# Fitting a nanobody to a YjbQ family protein

A phenylalanine on a helix marks the binding site of this target, a YjbQ family protein from Bacillaceae. The binder is a nanobody.

Target sequence: MVEITIQSKGFNHSYDITEQVTDALSQLEPSSGLAKVCVTGSTVGLTVMRYEPGTIHDLLQCLESIASKNKQYEHFNTTGDPNGFSHVWSSMIGTSVMVPYKNHKLACSDSHRVVLFDFDLREAERKIYVDR

Starting binder: EVQLVESGGGVVQPGGSLRLSCAASGFTISKYLTYWYRQAAGIERELIASIVGGGYSYYVDSVKGRFTISRDNSENTMYLQMNSLRAEDTGLYYCAKPKDEDEDGYELKEGNLYWGQGTLVTVSS

Predicted starting complex, target first:
Amino acid sequence: MVEITIQSKGFNHSYDITEQVTDALSQLEPSSGLAKVCVTGSTVGLTVMRYEPGTIHDLLQCLESIASKNKQYEHFNTTGDPNGFSHVWSSMIGTSVMVPYKNHKLACSDSHRVVLFDFDLREAERKIYVDR
Amino acid sequence: EVQLVESGGGVVQPGGSLRLSCAASGFTISKYLTYWYRQAAGIERELIASIVGGGYSYYVDSVKGRFTISRDNSENTMYLQMNSLRAEDTGLYYCAKPKDEDEDGYELKEGNLYWGQGTLVTVSS
């Protein structure tokens, strides 16, 4: 299992971690298969997407329309943390993906990126794990 | 040891303003989630506002637009500016900080918080 560390600036930053995942895959046997990529945390999202400004905007607008950042969440009543939307967005996107790889490299198009979103309202260190 | 000390309470007329202070020691106030609570007589403490380490602040509807959190990092102090005060704002005001610094899974209970001793605000004519 290979660990990747990202120093996240919080909301609403995202990180293309494709190269880090590719480097992690180069350390794994067998050289081809389906890799598991997981992030720890409940206010982050991990997905494979077209990583460009238009698609990013459309994704965030969709999340906002379903679970607005400015809405009052029960999470605030139970924890005092105003990041209820961050947890909802995280649950909707998910915190893991499976990616095909071949000869120690991602078997996806170069335009398909492994992307970490940070939805939380504070800076954090985020740990991603790659394993087969 | 974490300590929180509130000050600035007093008697004020309806429509008036008051600024509360929460002096912190044992932690850097600008880096952690912190709260303002209030307690009216005969009622449980209620959370009215919070501020996260990054500076984002949140207010319950009953105080939104009237109360504002700010911080002075050089004094390690959080403030609550209270404007347009009403009789129903009368109560004992506390600042609080979670004991658990884990970003996830924290449950808000009195035993999970560091508390100040409170400062009394009375809104009456």

Numbering runs sequentially along each chain, not by an antibody scheme. Nothing here is measured: structures and binding outcomes alike are computed. Each mutant is compared with its parent, the best design so far.

## 1. What does changing the binder's tyrosine 58 to glycine do?

The mutant is predicted to bind better and becomes the parent. In CDR2, the tyrosine rests against target Gln72, Phe76 and Pro82, while glycine only grazes the latter two. Binder Lys64 and the Tyr59 backbone gain hydrogen bonds to target Gln72, perhaps because removing the ring allows a closer approach.

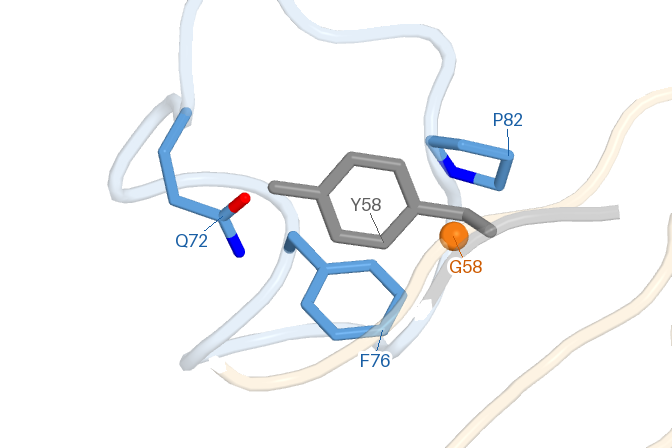
Tyrosine 58 (old, gray) to glycine (new, orange), with target Gln72, Phe76 and Pro82 in blue. Only one of the repeated predictions is pictured each time, with dashes for its possible hydrogen bonds; the description keeps to bonds found in a majority of the models.

## 2. How does tyrosine 106 to valine fare in CDR3?

It brings a predicted gain and is kept. Valine settles against target Thr79, which tyrosine only brushes. The loop seems to shift: binder Leu108 loses its backbone hydrogen bond to target Thr78, while binder Glu101 gains a salt bridge to target Arg122 and binder Glu103 engages target Arg126.

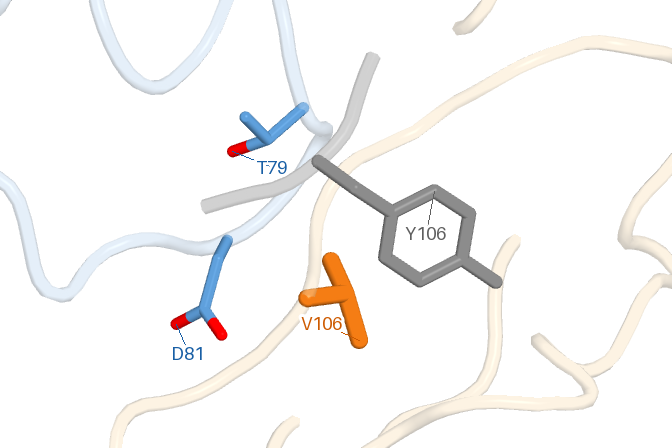
Tyrosine 106 to valine, old binder overlaid on the new pose, with target Thr79 and Asp81.

## 3. What about serine 50 to arginine in CDR2?

The predicted loss is large. Serine touches target Phe76 and hydrogen-bonds to the target's Gly80 backbone. The mutant has no reliable pose, so crowding by the long, charged arginine is only a guess.

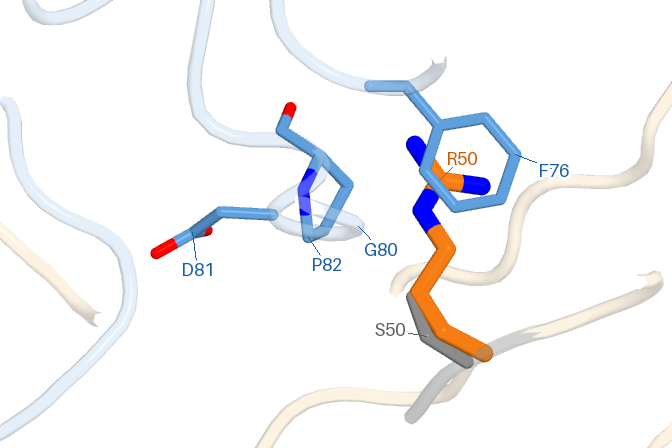
Serine 50 to arginine, with target Phe76, Gly80, Asp81 and Pro82.

## 4. What follows from glycine 54 to proline?

Predicted binding is essentially unchanged, and the parent stays. Proline, lacking an amide hydrogen, gives up this CDR2 position's backbone hydrogen bond with target Leu121. New packing between binder Val52 and target Arg122 may compensate.

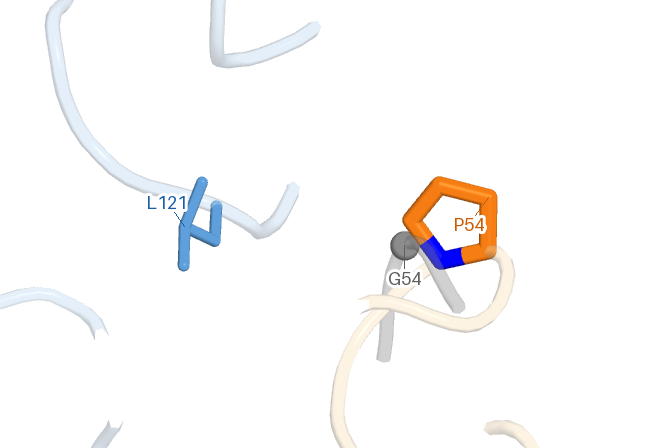
Glycine 54 to proline, beside target Leu121.

## 5. And next door, glycine 53 to phenylalanine?

This mutant is predicted to bind far worse. Glycine scarcely meets target Leu121, whereas the ring reaches target Arg122 and Glu123. Its bulk may displace neighbors, since binder Gly54 loses its backbone bond and binder Glu101 its salt bridge.

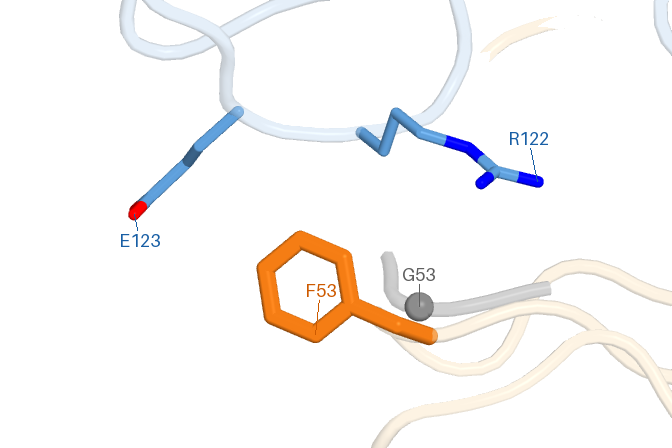
Glycine 53 to phenylalanine, with target Arg122 and Glu123.

## 6. What comes of serine 50 to threonine?

A predicted gain makes this the new parent. Threonine keeps the hydrogen bond to target Gly80 and also packs against it, probably helped by its extra methyl group. The binder's Val106 backbone gains a hydrogen bond to target Asp81.

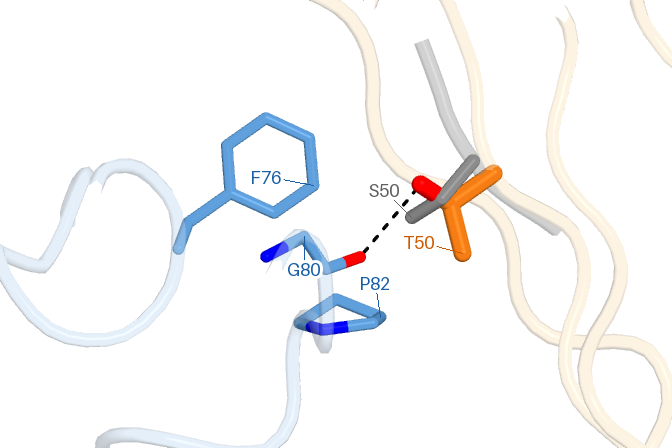
Serine 50 to threonine, with target Phe76, Gly80 and Pro82.

## 7. How does CDR3 respond to glycine 105 to glutamate?

Predicted binding is far worse. Glycine lightly touches target Asp81, Asn83, Asp120 and Arg122, but glutamate finds no lasting partner. Binder Glu101 loses its salt bridge and binder Glu103 leaves target Arg126. Added bulk and charge near target acids may unsettle the loop.

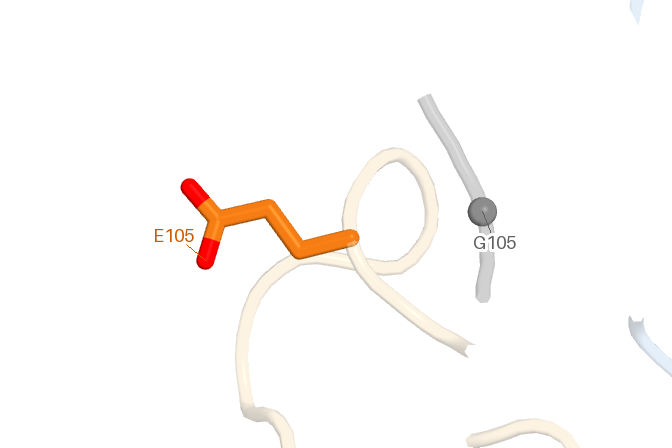
Glycine 105 to glutamate, old binder overlaid, with no target residue near enough to draw.

## 8. What happens with threonine 50 to valine?

A large predicted loss follows. Valine lies against target Phe76 and Pro82, but the hydrogen bond to target Gly80 is gone. Because the side chains are similar in shape, the missing hydroxyl is the likely cause.

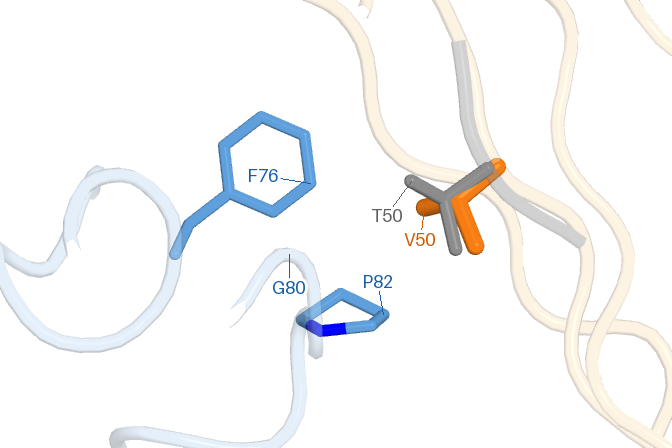
Threonine 50 to valine, with target Phe76, Gly80 and Pro82.

## 9. Where does valine 106 to histidine lead?

The mutant is predicted to bind much worse. Histidine loses the backbone hydrogen bond to target Asp81 and only skims target Thr79. Binder Glu103 trades its backbone bond and packing with target Arg126 for a salt bridge, which apparently cannot compensate.

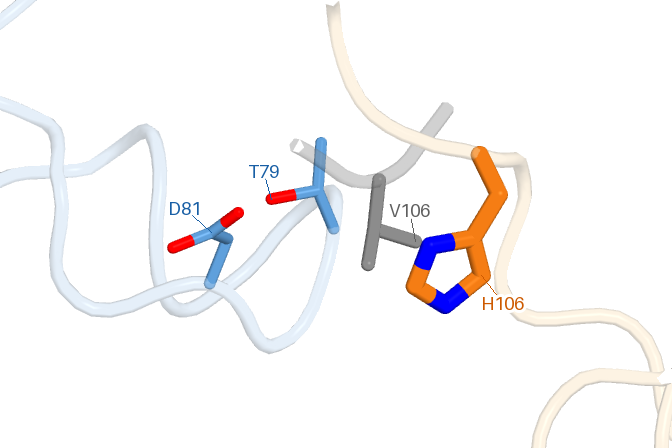
Valine 106 to histidine, with target Thr79 and Asp81.

## 10. What about valine 106 to tyrosine, the starting residue?

The reversal gives a large predicted loss. The bond to target Asp81 goes, as do the binder's Glu101 and Glu103 links to target Arg122 and Arg126. Binder Leu108 bonds to target Thr78 again, suggesting that the earlier loop arrangement returns.

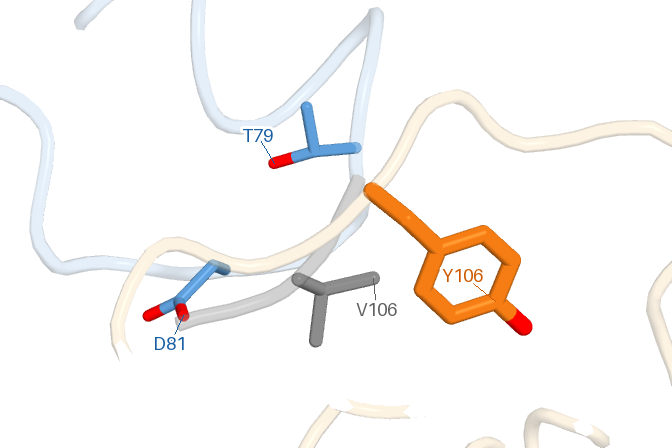
Valine 106 to tyrosine, with target Thr79 and Asp81.

## 11. How does glycine 58 to valine compare?

It is predicted to bind far worse. Valine presses on target Phe76 and Pro82, which glycine hardly reaches, but binder Tyr35 and Thr50 lose their hydrogen bonds to the target backbone. Bulk here may prop the surfaces apart.

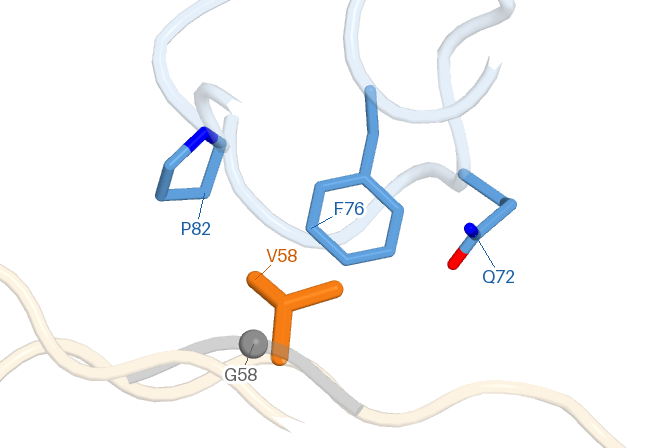
Glycine 58 to valine, with target Gln72, Phe76 and Pro82.

## 12. What does aspartate 104 to serine do in CDR3?

It causes a large predicted loss. Aspartate nestles against target Gly41, hydrogen-bonds to target Ser42 and Thr43, and forms a salt bridge with target Arg126, while its backbone bonds to target Asn83 and His87. Serine, shorter and neutral, bonds only to His87.

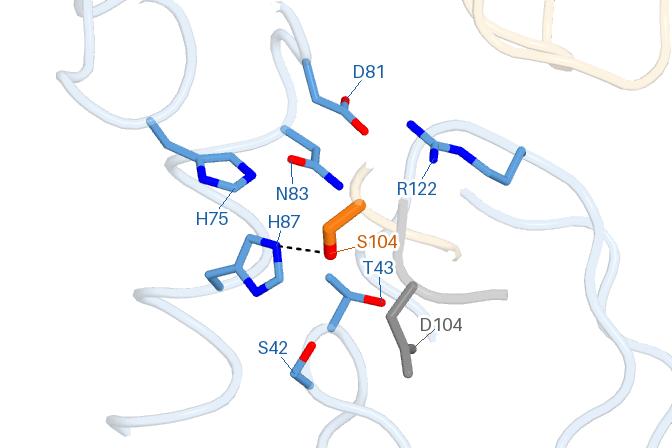
Aspartate 104 to serine, old binder overlaid, with target residues including Ser42, Thr43, Asn83 and His87.

## 13. And aspartate 104 to glutamine?

Predicted binding is again far worse. Aspartate's network gives way to a faint contact with target Arg122. With shorter and longer neutral replacements both losing, the site probably needs a compact carboxylate, despite the like charge of nearby target Asp120.

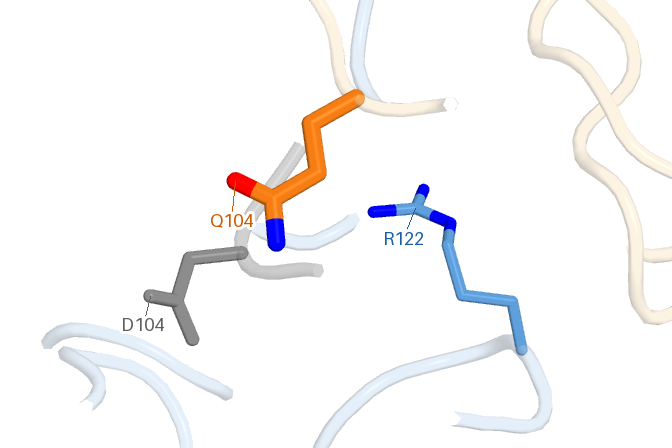
Aspartate 104 to glutamine, old binder overlaid, with target Arg122.

## 14. What is the effect of valine 52 to leucine in CDR2?

The result is a large predicted loss. Both side chains contact target Pro82 and Leu121, yet the binder loses Tyr35 and Gly54 hydrogen bonds and the Glu101 salt bridge. Leucine's length may push these out of alignment.

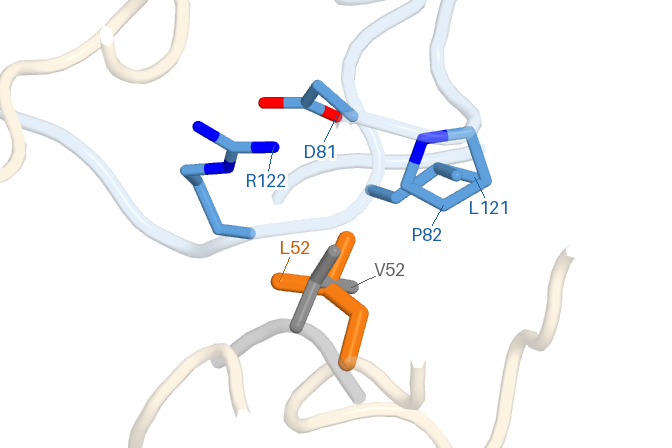
Valine 52 to leucine, with target Asp81, Pro82, Leu121 and Arg122.

## 15. How does threonine 50 to aspartate turn out?

This mutant is predicted to bind far worse, and its pose is too uncertain to interpret. Plausibly, a carboxylate cannot replace the hydroxyl as a hydrogen-bond donor to target Gly80.

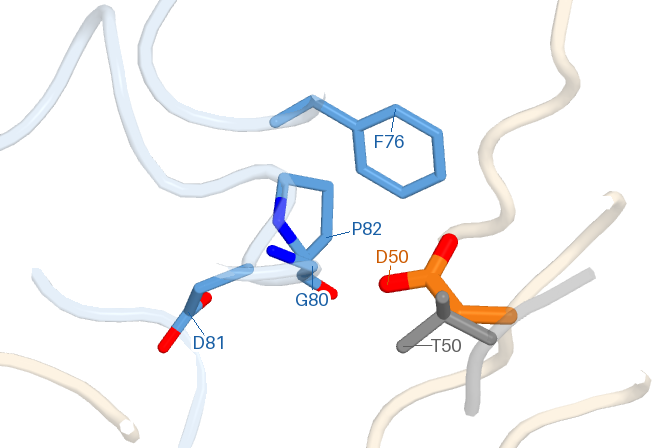
Threonine 50 to aspartate, with target Phe76, Gly80, Asp81 and Pro82.

## 16. What does valine 106 to isoleucine bring?

One extra carbon brings a large predicted loss. Isoleucine forfeits the backbone bond to target Asp81 and merely grazes target Thr79. Binder Glu103 leaves target Arg126 and binder Leu108 returns to target Thr78, much as with tyrosine, suggesting little spare room.

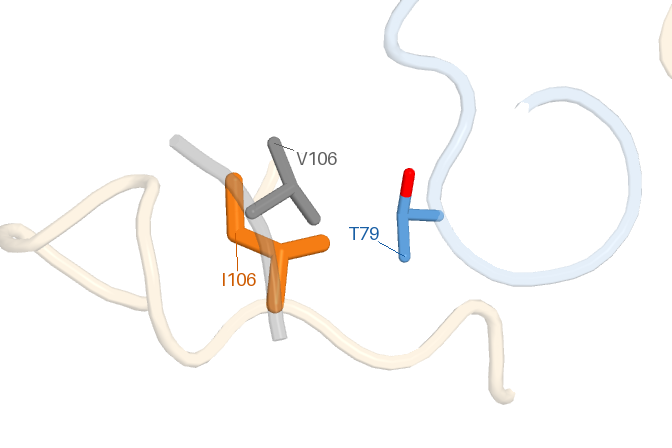
Valine 106 to isoleucine, old binder overlaid, with target Thr79.

## 17. What about glutamate 103 to leucine in CDR3?

It is predicted to bind much worse. Glutamate lies along target Arg126 and bonds to it through the backbone, whereas leucine rests on target Arg122. Binder Asp104 loses contacts with target Gly41 and the Thr43 backbone, so the disturbance appears to spread.

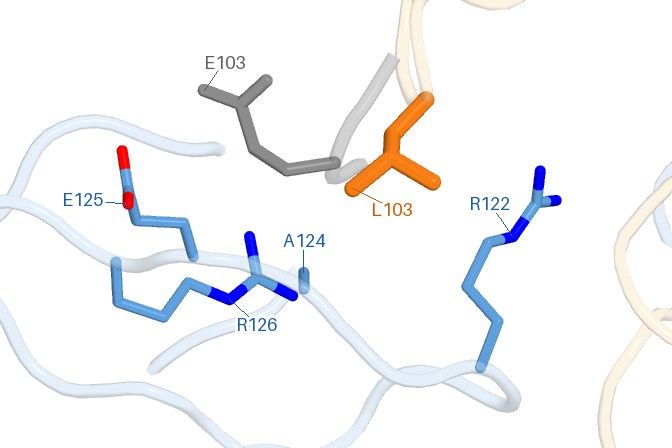
Glutamate 103 to leucine, with target Arg122, Ala124, Glu125 and Arg126.

## 18. How does valine 106 to threonine fare?

The predicted loss is large. Threonine loses the bond to target Asp81 and only brushes target Thr78 and Thr79, while binder Glu103 releases target Arg126. Since threonine resembles valine in size, nonpolar character probably matters too.

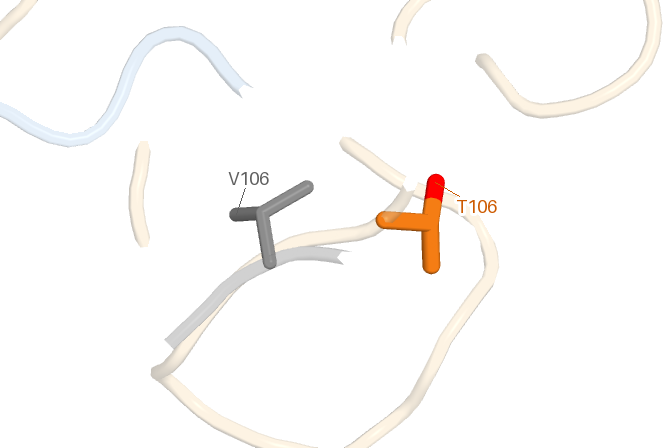
Valine 106 to threonine, old binder overlaid, with no target residue near enough to draw.

## Which design comes out best?

Mutant 6 does, combining tyrosine 58 to glycine, tyrosine 106 to valine and serine 50 to threonine. It is predicted to bind far better than the start, with moderate confidence in its modelled interface.

Final binder: EVQLVESGGGVVQPGGSLRLSCAASGFTISKYLTYWYRQAAGIERELIATIVGGGYSGYVDSVKGRFTISRDNSENTMYLQMNSLRAEDTGLYYCAKPKDEDEDGVELKEGNLYWGQGTLVTVSS

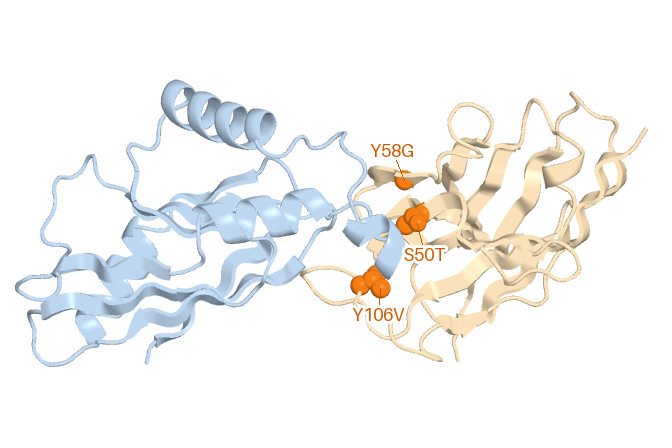
The final complex, target pale blue and binder pale orange, with changed side chains as orange spheres.

## What does this target want from a binder?

Along the target's stretch from Phe76 to Pro82, the predictions favor a close fit, with binder Tyr35 and Thr50 hydrogen-bonding to the backbone and binder Leu33 and Leu47 packing alongside. Binder position 50 suits a small hydroxyl side chain, preferably threonine, rather than a charged or purely nonpolar one. Glycine is preferred at binder positions 53 and 58, and valine at 52.

In the binder's CDR3, they favor aspartate at 104 for its polar network, glycine at 105 and small, nonpolar valine at 106, with Glu101 and Glu103 meeting target Arg122 and Arg126. They argue against replacing that aspartate or adding bulk at the tight positions, where new packing tends to cost hydrogen bonds elsewhere.